Researcher: The target is an O-methyltransferase from Ignisphaera aggregans: MFIDLDICEAALRCIDYMFRNELLNILNSVEKQSDKMFIPRIGRDDGIAIYTSLYIYASNRRNVIAIDAGAGIGYSTLWVSMPLEELCIDSHIYAIEKDRYRYEILKRNIASFPRKCIDIVPIYGDAVEYIKNNFFSNSIDFIFIDIDKHLYGVIFDVVKNKMVRGGITAFHNAYMASDVVAKIVKEAIDLGWKVTVIPTEEGILMLKAI

The starting design is a 78-residue minibinder: MKKPDKDDEFAKKAKKQFFEMILAIMSLFTDNKELVKKFEEDFDEDFSLEELREAYREALKEIREYNKEENKKKKKKK

The two are predicted to dock like this:
Amino acid sequence: MFIDLDICEAALRCIDYMFRNELLNILNSVEKQSDKMFIPRIGRDDGIAIYTSLYIYASNRRNVIAIDAGAGIGYSTLWVSMPLEELCIDSHIYAIEKDRYRYEILKRNIASFPRKCIDIVPIYGDAVEYIKNNFFSNSIDFIFIDIDKHLYGVIFDVVKNKMVRGGITAFHNAYMASDVVAKIVKEAIDLGWKVTVIPTEEGILMLKAI
Amino acid sequence: MKKPDKDDEFAKKAKKQFFEMILAIMSLFTDNKELVKKFEEDFDEDFSLEELREAYREALKEIREYNKEENKKKKKKK
């Protein structure tokens, strides 16, 4: 027997109830765009995990530098932007996408996001190379990483010395990337960082720089 | 009291998944164990979606106020 509601649909209803405002209309629009074009995106459970962690982190900050590595067409970028704009934190969000087709859509979507307090900068390029060459030590407050899983170790090596104290490093798809995630967890613990996996459907590995 | 069935069971699991996700984030990013414990103890599987929303928003508000007060203390030490 099919269930009237499955666990995934019921969880989406909980999340939808959290954000009934104009931003939900924009979320719906980008979701429809991704689904119509068969472009992968994170779930709303992943989005609320991003939103919640950034809301807590940024609540006492004067400014934030955030990175969306593997931004796609900007769906995760929107989730990164929501808490920072709500709190009106002077922020720069770098949305990095290496696929030219997705990048052109990303630019258009970012241009349409309403905002007064934050700046969202679309970057065409490889996230590893861009971050390596464009951010100082101890300068990044938040990074969400949703690139090829084989590159998670490489991007962590670039990012770990660039995170501010208390800053957040988040890797999507933690359950399916288990071998590479285990290595990153071990290294983060050796650095004295705090580590957890946020139980979204696909899992988000979250690290707090100490 | 509502009679349990499969749809109610899945709705409870979904609310619990949401709650556990938020609890994990709070535990990682705030050092106020009393707020984390309050959020954990206040959770009710029978919350309406509106009640769950209000609990979530109140938890965020409380953490924000706590963080602002702690930041003031750290600035005074400098």

Where do they meet?

Modeller: The binder's first and third helices lie against a largely hydrophobic surface, formed by target helices around Cys14 and Thr52 and strands around Ile198 and Met206. All structures and outcomes here are computed predictions, with no experimental test behind them. Each variant is compared with the parent sequence, the best design so far.

Researcher: Where does Phe10Leu/Asn67Glu land relative to the parent sequence?

Modeller: Below it, by prediction. Binder position 10 moves from the target's Ile7 to Asp6, a poorer partner for a hydrocarbon side chain. Glu67 trades contacts with the target's Ser59 and Asn60 for a salt bridge to Lys208. Either change could be responsible.

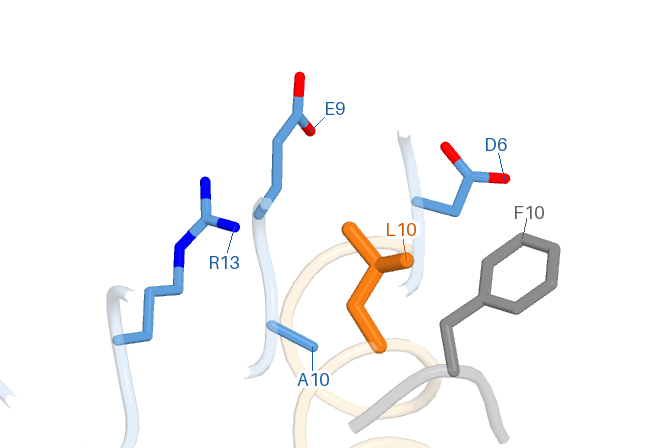
Phe10Leu near target Asp6 and Ala10, with the old binder overlaid on the new pose; close-ups show old side chains gray, new ones orange and target residues blue. Here and below, any dashes link polar atoms that lie close in one sampled model; some don't hold up in repeat predictions, and the text doesn't count them.

Researcher: Does Phe29Tyr/Leu52Gln do anything to binding?

Modeller: Yes, it weakens predicted binding greatly. Tyr29 hydrogen-bonds to the target's Ser53 but gives up phenylalanine's packing against Met206 and Lys208, while Gln52 lets go of target Cys14. Both add polarity where nonpolar packing probably serves better.

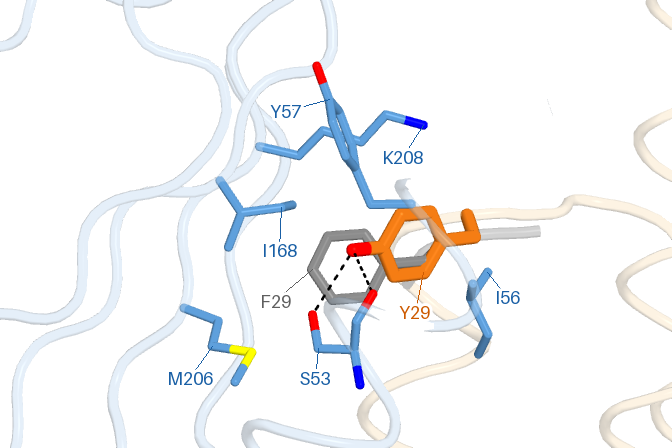
Phe29Tyr among target Ser53, Ile56, Ile168 and Met206.

Researcher: Does Leu49Ile/Leu60Ile weaken the interaction?

Modeller: Yes, in the model. Ile49 leaves the target's Cys14 and only grazes Ala10. Ile60 keeps target Tyr55 and Ile56 and adds Thr52, but the binder shifts. Branching nearer the backbone may fit these helical positions less well.

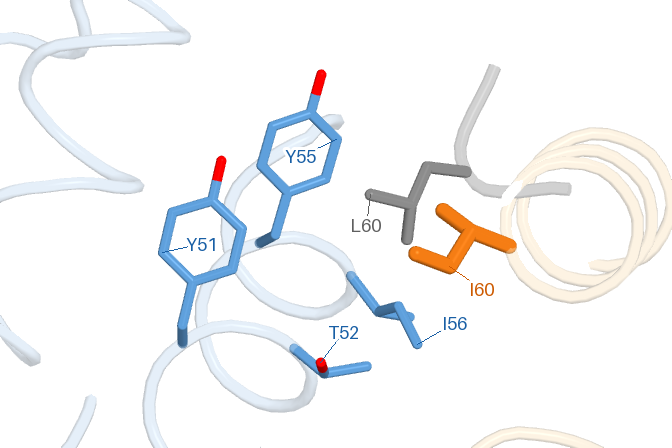
Leu60Ile beside target Thr52, Tyr55 and Ile56.

Researcher: If Glu50Lys/Asn67Glu were made, would it lose grip?

Modeller: Yes, its predicted grip would loosen sharply. Binder position 50 loses a faint touch on the target's Tyr17. Glu67 merely brushes target Asn60, and asparagine's hydrogen bond to Ser59 disappears.

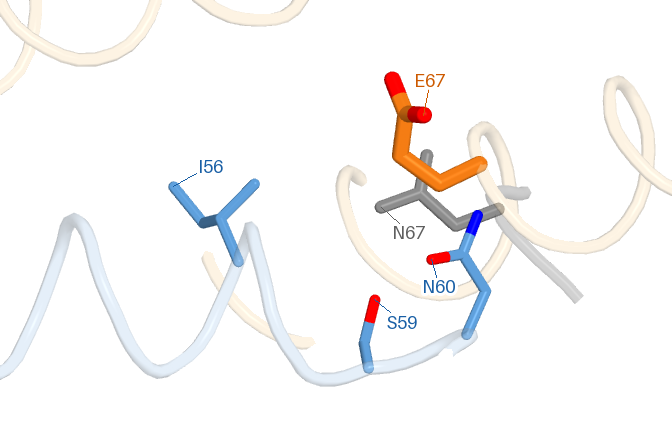
Asn67Glu near target Ile56, Ser59 and Asn60.

Researcher: Where does Glu50Asp/Asn67Ser land?

Modeller: Below the parent sequence, as computed. Neither shortened side chain holds a target contact, and the binder shifts. Asparagine's reach and amide may suit position 67, although each replacement comes with another mutation.

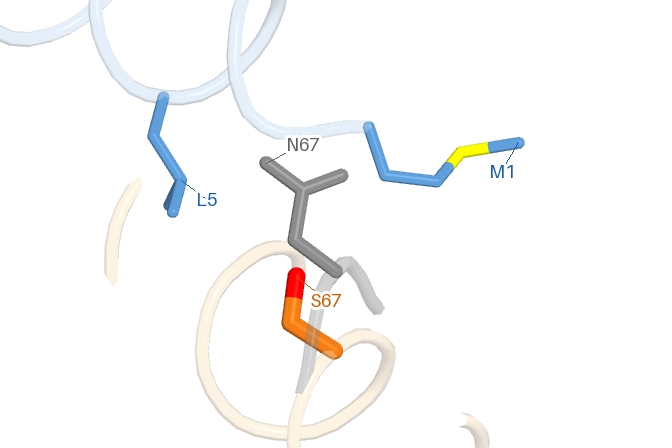
Asn67Ser with target Met1 and Leu5, the old binder overlaid on the new pose.

Researcher: Does Asp7Ser/Leu28Lys affect binding?

Modeller: Yes, predicted binding is far weaker. The variant has no reliable placement, so its contacts are unknown. The binder's Asp7 only skims target Ile3, whereas Leu28 rests on target Lys194, Thr196, Met206 and Lys208. A positive charge between those lysines is the likelier problem.

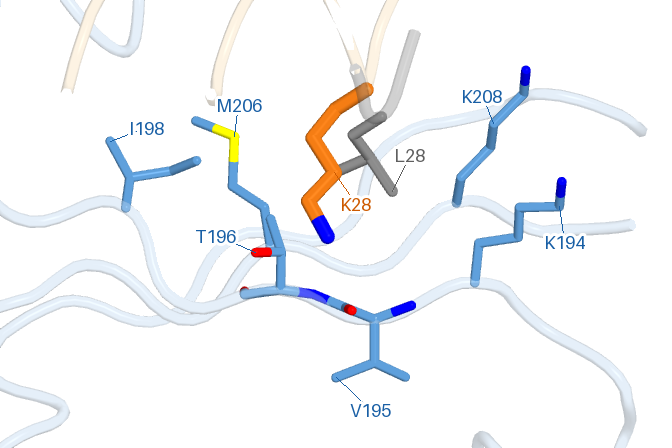
Leu28Lys near target Lys194, Met206 and Lys208, with the variant overlaid on the earlier pose.

Researcher: Does Asp7Ile/Phe18Trp weaken the interaction?

Modeller: Yes, the modelled interaction weakens. The binder's new Ile7 finds no lasting partner. Position 18 switches from target Ile15 to Met18, and binder Tyr56 stops packing on target Thr52. The larger ring may disturb its neighbours.

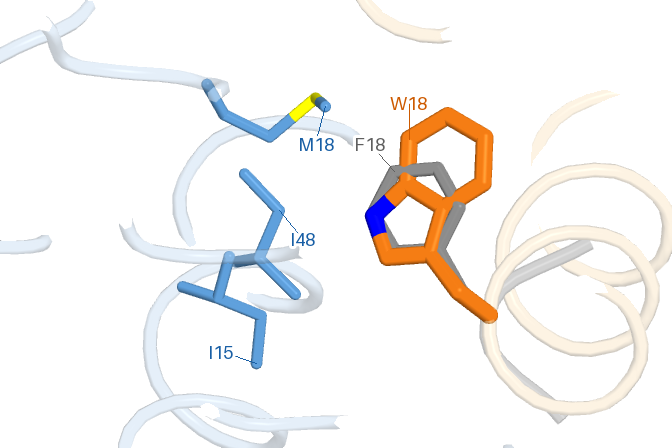
Phe18Trp beside target Ile15, Met18 and Ile48.

Researcher: Would Phe18His/Arg64Tyr lose grip?

Modeller: Yes, a large loss is predicted. His18 moves from the target's Ile15 to Ala11 and Cys14, placing a polar ring in nonpolar surroundings. Tyr64 loses arginine's packing on target Tyr55 and Ser59. Both could contribute.

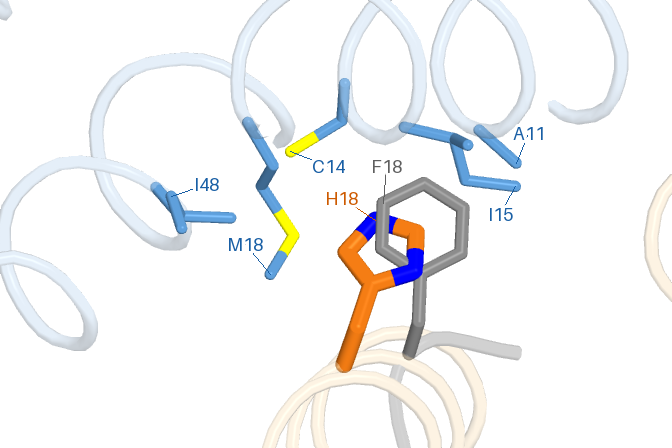
Phe18His near target Ala11, Cys14 and Ile15.

Researcher: Where does Ala14Lys/Ile25Tyr land?

Modeller: Far below the parent sequence in the prediction. Lys14 loses alanine's close fit against the target's Ala10 and Ala11. Tyr25 keeps target Ala49, Thr52 and Ile198 but loses Ser53. The binder shifts and its Met21 leaves target Asp45 and Ile48, suggesting too much bulk.

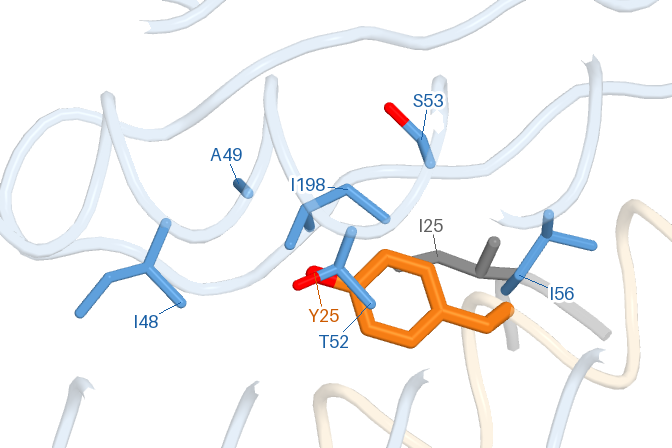
Ile25Tyr among target Ala49, Thr52, Ser53 and Ile198.

Researcher: Does Phe18Tyr/Arg57Ile change binding?

Modeller: Yes, it is expected to weaken it greatly. Tyr18 swaps the target's Ile15 for Ile48. Ile57 cannot reproduce arginine's hydrogen bond to target Tyr51 or salt bridge to Glu86. Their shares are unclear, though every alternative ring at position 18 accompanies a setback.

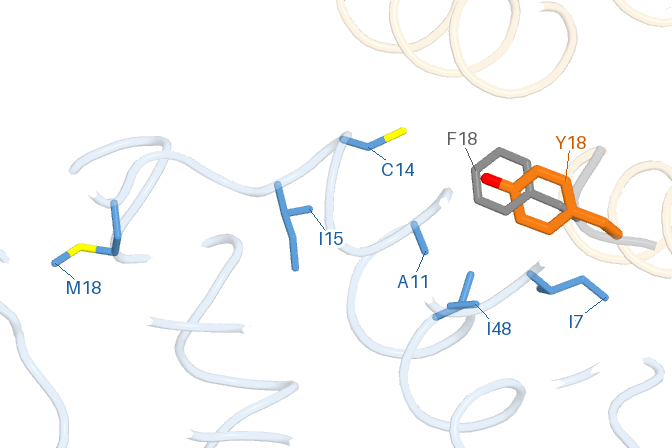
Phe18Tyr near target Ile15, Met18 and Ile48.

Researcher: Does Leu49Phe/Lys78Gln weaken the interaction?

Modeller: No, the predicted interaction tightens, and this becomes the parent sequence. Position 49 moves from the target's Cys14 to Ala10 and Arg13, where a flat ring can lie along arginine's side chain. The binder shifts, bringing its Phe18 onto target Ala10 and its Met21 onto target Ile7. Position 78 has no steady contact before or after, so Phe49 is the likelier cause.

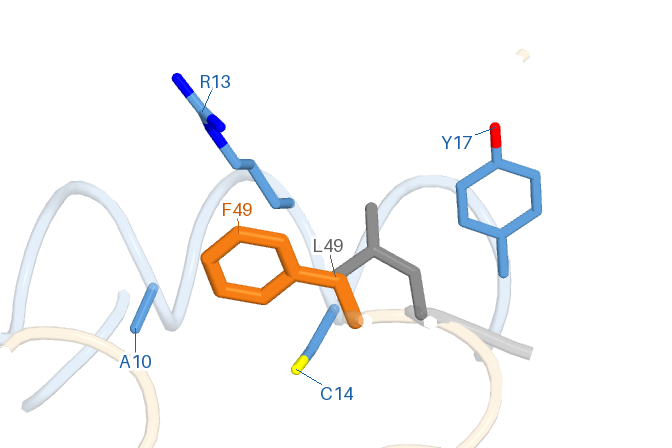
Leu49Phe beside target Ala10, Arg13, Cys14 and Tyr17.

Researcher: Would Ala24Ser/Ile25Met lose grip?

Modeller: Yes, its modelled grip would loosen. Ser24, like alanine, only skims the target's Ile198 and Pro199. Met25 loses target Ser53, just as tyrosine does, so compact isoleucine may fill this space best.

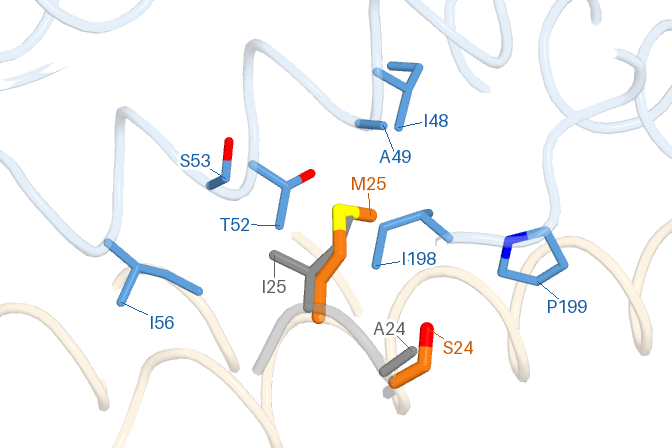
Ala24Ser and Ile25Met near target Thr52, Ser53, Ile198 and Pro199.

Researcher: Where does Ala14Arg/Leu52Ala land?

Modeller: Far below the parent sequence, by prediction. Ala14 packs on the target's Asp6 in this parent, but Arg14 only grazes Leu5 and Ile7. Ala52 loses a light touch on target Cys14, and binder Phe18 leaves target Ala10 and Ala11. As with lysine, a long side chain at 14 may keep the helices apart.

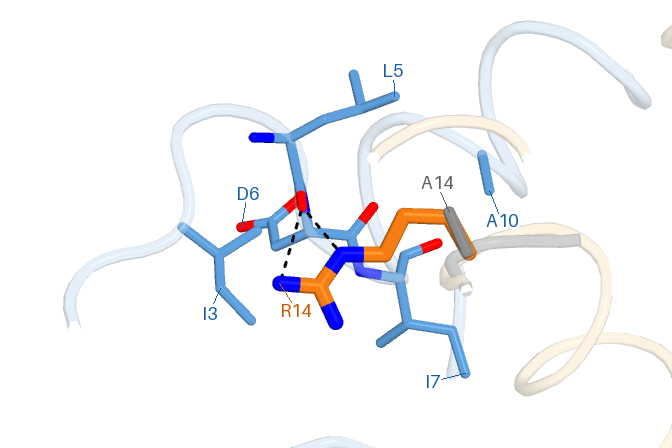
Ala14Arg near target Leu5, Asp6 and Ile7.

Researcher: Does Ile22Leu/Leu60Met do anything to binding?

Modeller: Yes, computed binding is much weaker. Leu22 retains little of isoleucine's packing on the target's Thr52, and Met60 keeps target Tyr55 but loses Ile56. All these side chains are hydrophobic, so shape presumably matters.

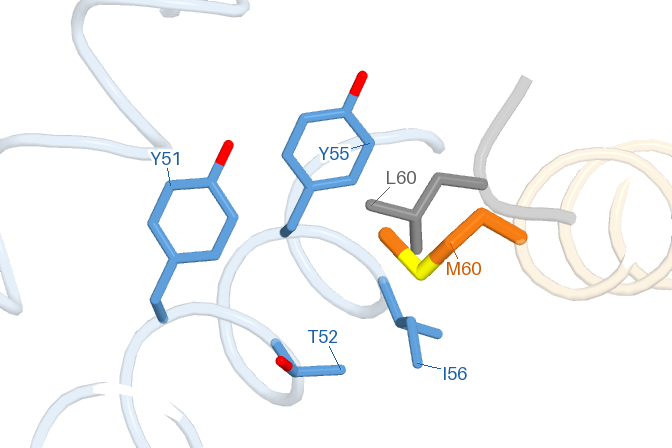
Leu60Met beside target Tyr55 and Ile56.

Researcher: Does Leu28Phe/Lys68Leu weaken the interaction?

Modeller: No, it is predicted to tighten, and this becomes the parent sequence. Phe28 keeps leucine's partners on the target strands and adds Val195, plausibly because a broad ring covers more surface. Leu68 packs on target Asn60, where lysine has no steady contact. Binder Lys13 also gains a salt bridge to target Asp6, though binder Ile22 leaves target Thr52. Either mutation, or both, could account for the gain.

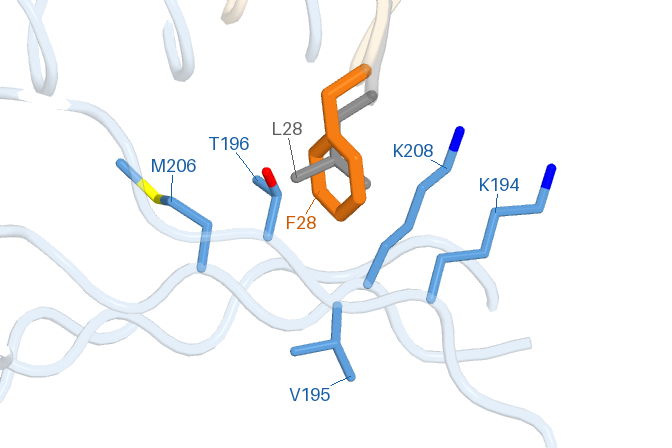
Leu28Phe against target Lys194, Val195, Thr196, Met206 and Lys208.

Researcher: Would Arg57Gln/Lys77Tyr lose grip?

Modeller: No, its predicted grip stays about the same, and the parent sequence is kept. Gln57 gives up the bonds to target Tyr51 and Glu86 and only brushes Tyr17 and Met18. Position 77 stays clear of the target. Those bonds therefore look dispensable here, which cautions against blaming their loss for the Phe18Tyr/Arg57Ile result.

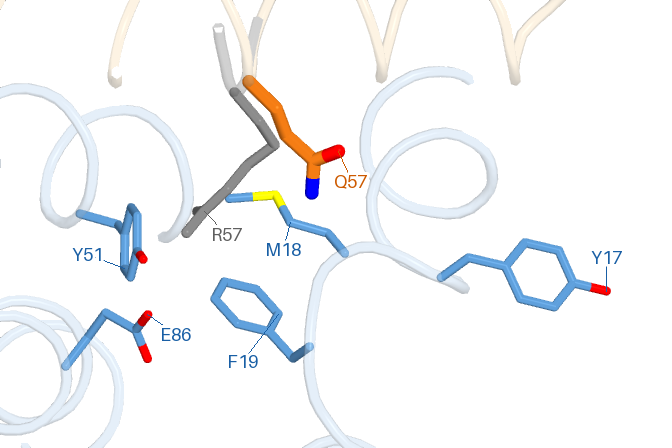
Arg57Gln near target Tyr17, Met18, Tyr51 and Glu86.

Researcher: Which design is best overall?

Modeller: The one carrying Leu28Phe/Leu49Phe/Lys68Leu/Lys78Gln. It is predicted to bind far better than the start, with a confidently modelled interface.

Its sequence is: MKKPDKDDEFAKKAKKQFFEMILAIMSFFTDNKELVKKFEEDFDEDFSFEELREAYREALKEIREYNLEENKKKKKKQ

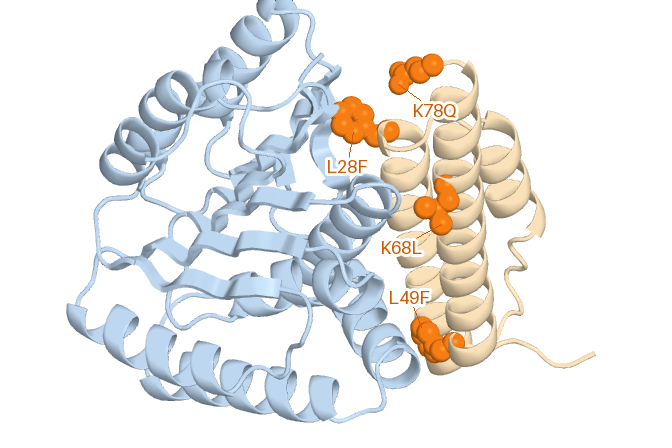
The final complex, with the target pale blue, the binder pale orange and side chains that differ from the start as orange spheres.

Researcher: What does this target want from a binder?

Modeller: The predictions favor closely fitted hydrophobic side chains. On the binder's first helix, that means small Ala14, Phe18 and Met21 against the target helices, Ile25 between target Thr52 and Ile198, and phenylalanines at 28 and 29 reaching target Met206. On the third, it means Phe49 along target Arg13, Leu52 on target Cys14, and Leu60 on target Tyr55 and Ile56, with Leu68 possibly helping at the edge.

Polar contacts complete the interface: binder Tyr56 hydrogen-bonds to target Thr52, binder Asn67 to target Ser59, and binder Lys13 pairs with target Asp4 and Asp6. Position 57 appears to tolerate glutamine.

The predictions disfavor long charged residues at binder position 14, lysine at 28, larger or more polar rings at 18 and 29, reshaped side chains at 22, 25 and 60, and replacing Asn67. Since the mutations come in pairs, each single-position preference remains an inference.